The target was holo-[acyl-carrier-protein] synthase from Clostridia.

Target sequence: MLIGADILDLERIKIIERKKSILCRLFTPLELESTVKLNYREKIITLGSMLAAKEAVAKALGTGFTDTIGTQDIQIIINENGERKIEFLNTAKSFADELGVTEAHLTIDTENKLVVALVALERGFFI

Starting minibinder sequence: MKTLKIKVKNLSMAYMLLKALLDAAEEEENKRPGAGGLSFEIEIIEGDRVVYKSEIKSLADLKEFLSKIAKELQ

The two are predicted to dock like this:
């Protein structure tokens, strides 16, 4: 089992949100689309949750973000019931497959001005 | 206060998640020394039961909680 965690200050997200070029670099089009109807507070929390989750995933993979695996390669889907899912894209998908990742678990919560993300990746070829 | 609920299959998973959380908290403290911000309760849940619980107001509290879990793994 591969484990990663991240803690992120939402003030950082307020700065990022003001600049569209940074948003488009850090988040996928689908992730940004999911924030369109949110009020400002909800948008900041959602963007922070997704970024903290991406960072936690990169730590769990053991790579961090590199030239090969970036924030666009890890997509976070948040559905209407608040369930969050990790989707590996492009090079991250290939790398997760090489590691034998079969299932991903994501826990995210917000406290004060912080977001906490916890990731557990199950592996099928380890006992 | 907010409660961070961590669902685990076993105590070994709880240890690994809490260690990763401690490492992330230390990274954040290094970026902004003395900024604080840790103020939550952690519940470790196995199945539908809370098996461990701790109030975390500092890195020291988190380290102590992790140490408690480590002793239970013996």
């Amino acid at each position: 089992m591969l484990i990663g965690a991240d803690i992120l200050d939402l003030e950082r997200i307020k700065i990022i949100e003001r600049k569209k070029s940074i948003l488009c670099r850090l988040f996928t089009p689908l992730e940004l689309e999911s924030t369109v109807k949110l009020n400002y507070r909800e948008k900041i929390i959602t963007l922070g949750s997704m970024l903290a989750a991406k960072e936690a995933v990169a730590k769990a993979l053991g790579t961090g973000f590199t030239d090969t695996i970036g924030t666009q390669d890890i997509q976070i889907i948040i559905n209407e019931n608040g369930e969050r899912k990790i989707e590996f894209l492009n090079t991250a998908k290939s790398f997760a497959d090489e590691l034998g990742v079969t299932e991903a678990h994501l826990t995210i919560d917000t406290e004060n001005k912080l977001v906490v993300a916890l990731v557990a990746l199950e592996r099928g070829f380890f006992i | 206060m907010k409660t961070l609920k961590i669902k685990v299959k076993n105590l070994s998973m709880a240890y690994m998640l809490l260690k990763a959380l401690l490492d992330a908290a230390e990274e954040e403290e290094n970026k902004r020394p003395g900024a604080g911000g840790l103020s939550f309760e952690i519940e470790i849940i196995e199945g539908d039961r809370v098996v461990y619980k701790s109030e975390i107001k500092s890195l020291a509290d988190l380290k102590e909680f992790l140490s408690k879990i480590a002793k239970e793994l013996q």

All structures and outcomes here were computed, and none was measured.

The first variant was L21R/R32I. In the starting design, the initial reference, binder L21 on helix 1 rested against target I7 and L118, while loop residue R32 formed a salt bridge with target D9. The variant was predicted to bind far worse. No reliable pose emerged; burying a charge among hydrophobic side chains and removing an ion pair could both have contributed.

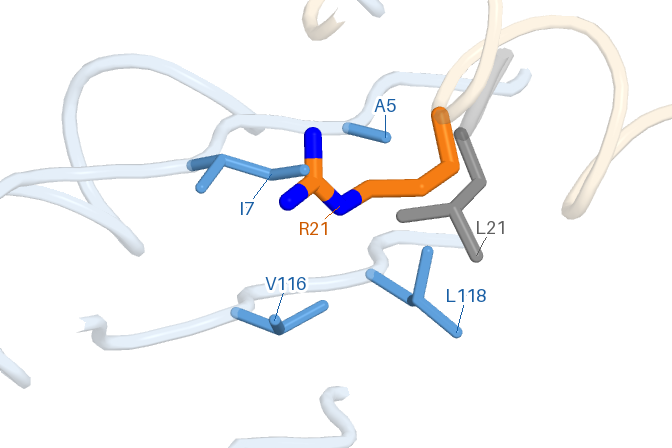
L21R, laid onto the earlier pose, near target A5, I7, V116 and L118, with the old side chain gray, the new one orange and target residues blue. These views use one predicted model apiece and draw its polar contacts as dashes; the description keeps to bonds found in a majority of the models.

A20V/S39T changed a helix 1 alanine that grazed target I3, G4 and A5, and a loop serine that brushed target E111. It was expected to reduce affinity. The binder could not be placed with confidence, perhaps because branched valine needed more room than the target strand allowed.

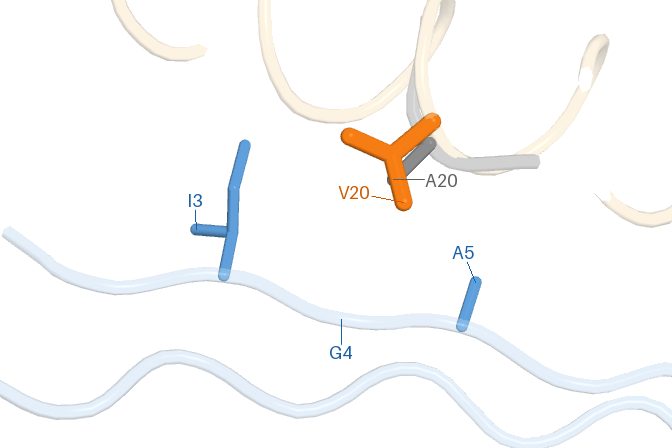
A20V beside target I3, G4 and A5.

A24V/E27F followed, both on helix 1. A24 had leaned on target A5 and D6; E27 had paired with target K59 while lying near the like-charged D6. Predicted affinity was essentially unchanged, and the reference stayed. V24 additionally reached target I7, whereas F27 made no lasting contact. Losing the salt bridge may have offset better packing and reduced repulsion.

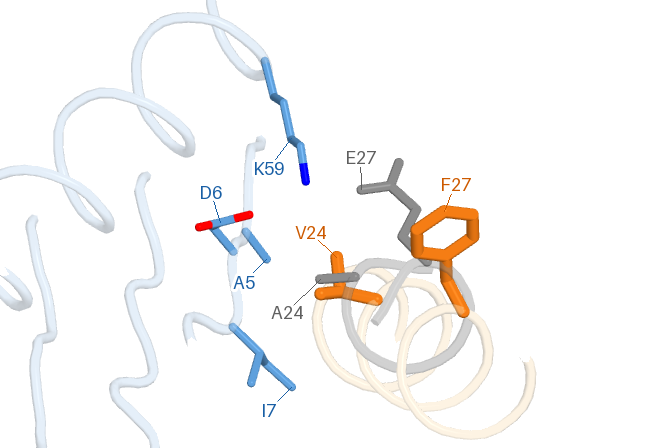
A24V/E27F with target A5, D6, I7 and K59.

F40Y was tested alone, on strand 2, where the phenylalanine had lain against target E111. The mutation was predicted to stabilize the complex greatly and entered the reference. Tyrosine hydrogen-bonded to target D109 and packed against D109, E111 and V116, while binder A24 and L38 gained contact with target I7. The hydroxyl probably anchored the ring by giving the carboxylate a partner.

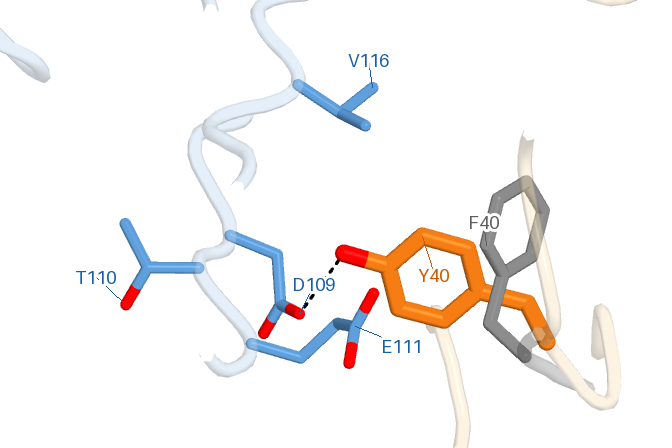
F40Y among target D109, T110, E111 and V116.

M16K/Y40T replaced that tyrosine along with a helix 1 methionine that touched target M1 and I3. A large reduction in affinity was expected. K16 retained only I3, T40 had no persistent contact, and binder K2 lost its salt bridge to target D109. Threonine was probably too short to replace the ring, although the lysine may have shared the blame.

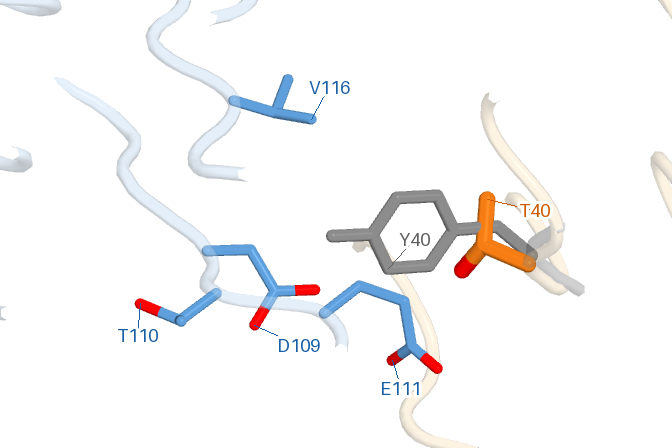
Y40T with target D109, T110, E111 and V116.

A20L/L21V enlarged the side chain skimming target I3, G4 and A5 and shortened the one meeting target I7 and L118. This pair was predicted to destabilize the complex severely. There was no dependable pose to inspect, but crowding at position 20 and a gap at 21 were both plausible.

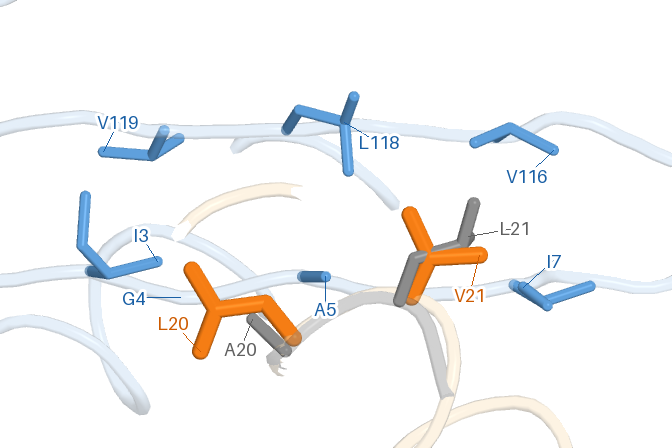
A20L/L21V, laid onto the earlier pose, near target I3, G4, A5, I7 and L118.

In L4M/A24L, the original strand 1 leucine had contacted target D109, and the alanine had sat against target A5, D6 and I7. Much weaker binding was predicted, and the pose became uncertain. Position 24 may have had space for valine but not leucine, though L4M could not be excluded as the cause.

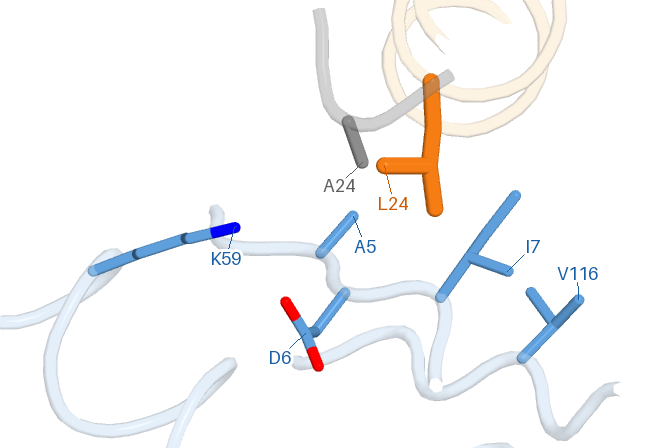
A24L near target A5, D6, I7 and K59.

E28K/S39N altered a helix 1 glutamate that only grazed target I7 and a loop serine then without a steady partner. The combination was expected to enhance affinity and became the reference. K28 packed against target I7 and L114, and N39 lightly touched target E111. Lysine's long hydrocarbon stem may have suited that hydrophobic patch, and its charge the nearby target D9, but neither mutation was isolated.

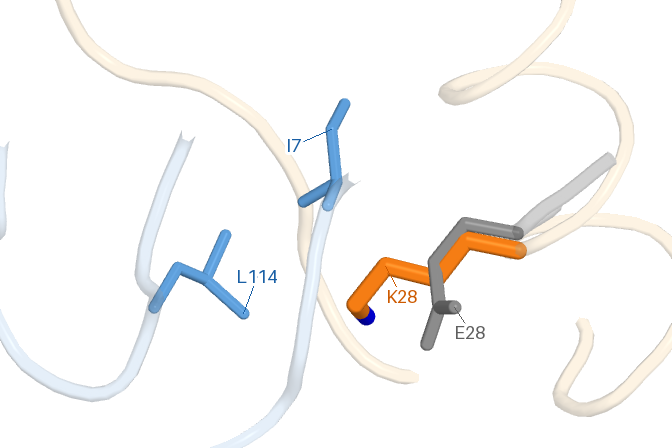
E28K beside target I7 and L114.

K2R/L66I came next. Loop residue K2 had packed and formed a salt bridge with target D109, and hydrogen-bonded to the backbone of target T110; L66 on helix 2 had no regular target contact. The variant was predicted to bind better, so both mutations were carried forward. R2 kept the polar links and lay against target E111, while I66 remained off the interface. The broad guanidinium group may have fitted this acidic site better, although an indirect effect of I66 was possible.

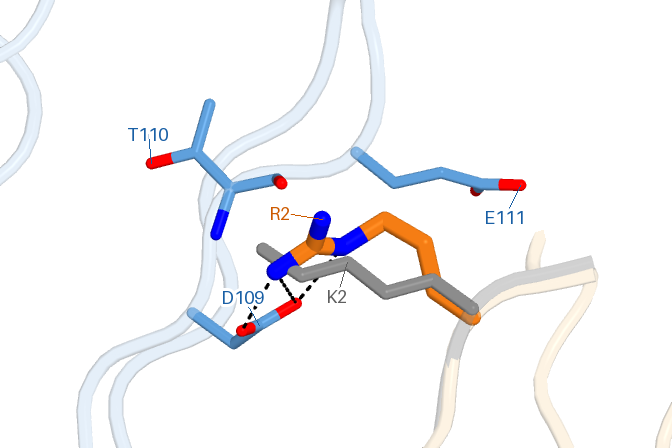
K2R with target D109, T110 and E111.

R2K/L4F exchanged that arginine, with its contacts to target D109, T110 and E111, and a leucine then only brushing target T107, D109 and V116. Together they were predicted to destabilize the complex. Yet K2 kept the salt bridge and T110 hydrogen bond and added a backbone hydrogen bond to E111, while F4 packed against target T107, D109, V116 and L118. The contacts offered no clear explanation.

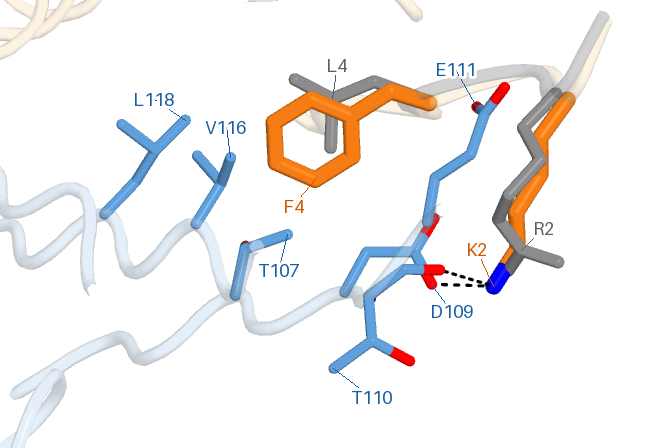
R2K/L4F with target T107, D109, T110, E111, V116 and L118.

L4F/L59I combined the same mutation of the loosely engaged L4 with one on helix 2, where L59 had no steady target contact. No appreciable change in affinity was expected, and neither was kept. F4 again covered target T107, D109, V116 and L118, and I59 found no partner. This suggested that phenylalanine was tolerated and that giving up R2 had hurt the preceding variant.

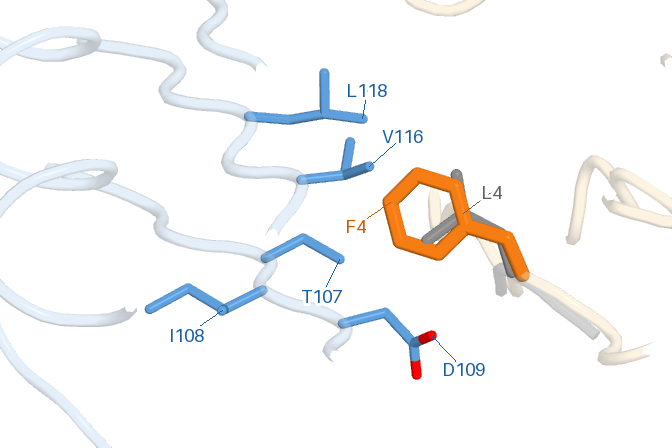
L4F near target T107, D109, V116 and L118.

S12E introduced a charge on helix 1, at a serine with no lasting target contact. The variant was predicted to bind about as well as the reference and was set aside. Glutamate also made no contact, presumably remaining in solvent.

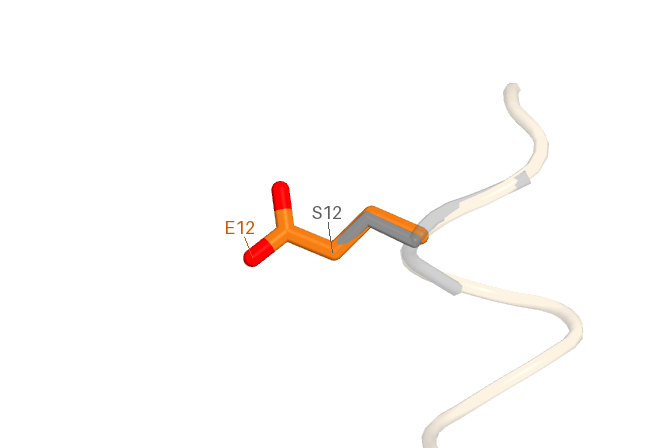
S12E, with no target residue close enough to be drawn.

L21E/N39Q changed the leucine against target I7 and L118 and the asparagine at the edge of target E111. Affinity was expected to fall sharply. The pose shifted, leaving E21 near the like-charged target D109 and Q39 without a partner. Binder L17 gained target A120, but A24 left target A5 and D6, and R2 lost its hydrogen bond to target T110. A carboxylate probably could not occupy leucine's hydrophobic site.

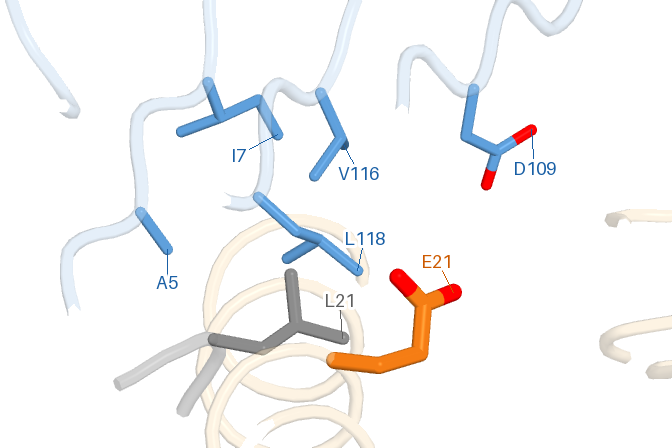
L21E with target A5, I7, D109, V116 and L118.

L21F/L38M substituted other hydrophobic residues for two leucines: L21, on target I7 and L118, and loop residue L38, also on I7. The complex was predicted to be strongly destabilized. F21 held its partners and added target V116, but M38 lost I7, and binder Y40 lost its hydrogen bond and packing with target D109. The bulkier ring may have displaced the tyrosine, or M38 may have loosened the loop leading to it.

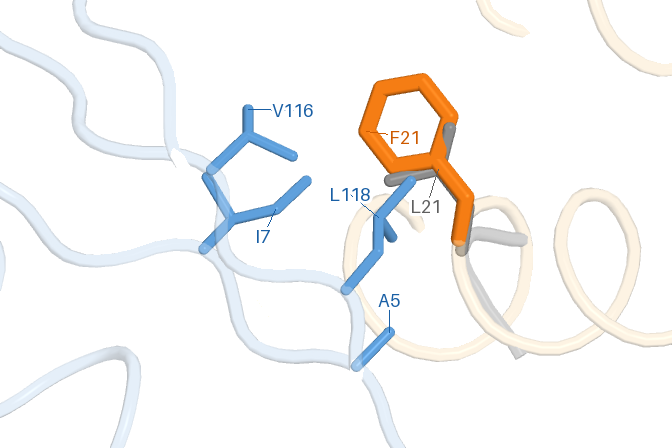
L21F among target A5, I7, V116 and L118.

K28L/Y52A replaced a lysine that packed against target I7 and L114 and by then formed a salt bridge with target D9, plus a strand 3 tyrosine without steady target contacts. Better binding was predicted, and this became the reference. L28 preserved the packing without the salt bridge, binder A35 gained contact with target D9, and A52 stayed off the interface. Hydrophobic contact thus seemed more important than charge at position 28, though Y52A may have contributed.

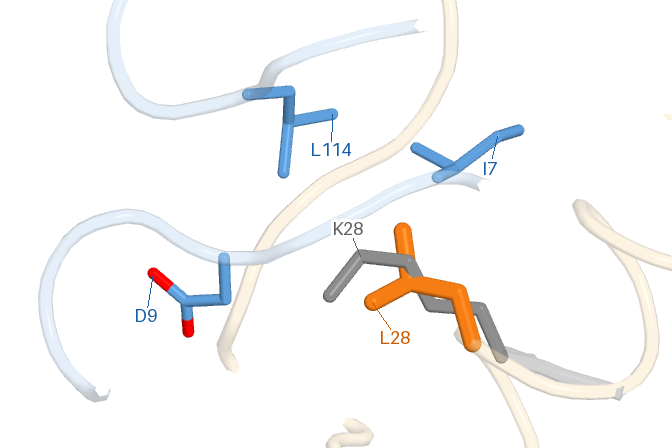
K28L with target I7, D9 and L114.

A25F put a large ring on helix 1 where alanine had just reached target I7. This single mutation was expected to reduce affinity greatly. F25 packed on I7, but binder L21 and L28 both lost that residue, and A20 lost target G4. New contacts from binder K9 to target E103 and E122, and from M13 to target H105, evidently did not compensate. The ring probably wedged the helix out of position.

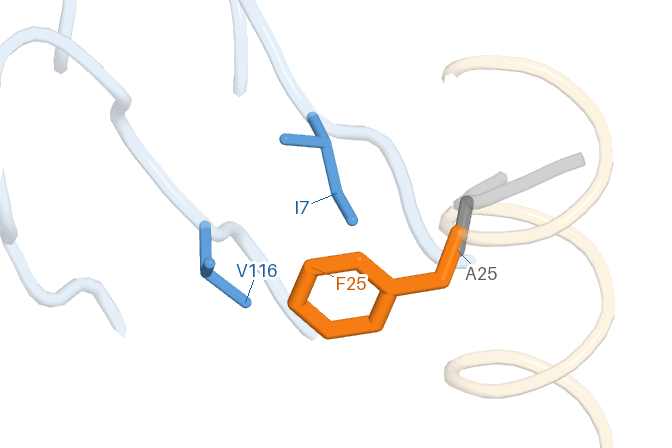
A25F beside target I7 and V116.

M13K/A25V, both on helix 1, changed a methionine resting on target M1 and the same alanine beside target I7. It was predicted to bind much worse. No trustworthy pose was obtained; even valine may have crowded position 25, or lysine may have been a poor partner for the target methionine.

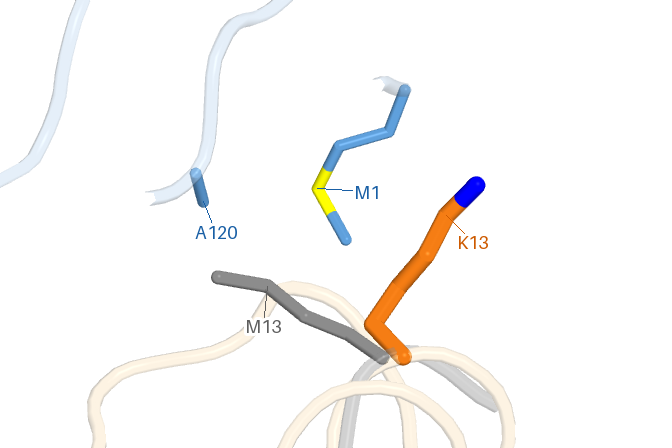
M13K near target M1 and A120.

The best design overall was the K28L/Y52A variant, which differed from the start by K2R/E28L/S39N/F40Y/Y52A/L66I. It was predicted to bind far better than the starting design, with a confidently modelled interface.

Final sequence: MRTLKIKVKNLSMAYMLLKALLDAAEELENKRPGAGGLNYEIEIIEGDRVVAKSEIKSLADLKEFISKIAKELQ

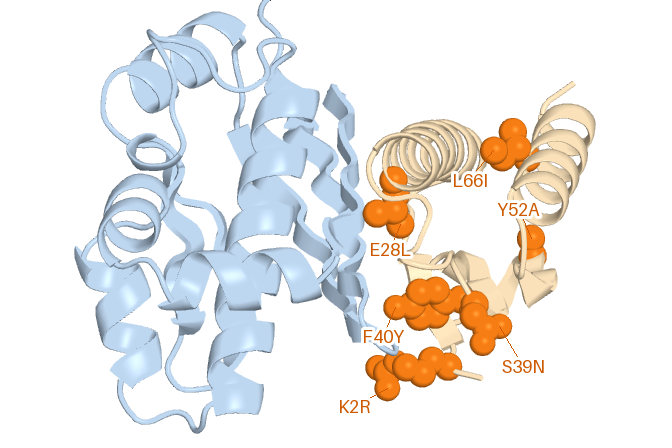
The final complex, with the target pale blue, the binder pale orange and side chains that differ from the start as orange spheres.

The predictions favored a binder with hydrophobic side chains along the target's exposed strands: M13, M16 and L17 over target M1 and I3, and I6, L21, L28 and L38 over target I7, L114 and L118. Leucine appeared best at 21, although every replacement came with a second mutation. Small residues were preferred at binder positions 20, 24 and 25, where the helix approached closely, with valine apparently tolerated only at 24.

Around target D109, T110 and E111, the predictions favored hydrogen-bond donors: above all binder Y40, the one gain traced to a single mutation, accompanied by R2 and N39. Salt bridges from binder K9, E27 and R32 to target E122, K59 and D9 completed the modelled interface. The changes to avoid were charge at position 21, bulk at 20 or 25, and loss of the ring at 40, as well as added packing that displaced existing contacts.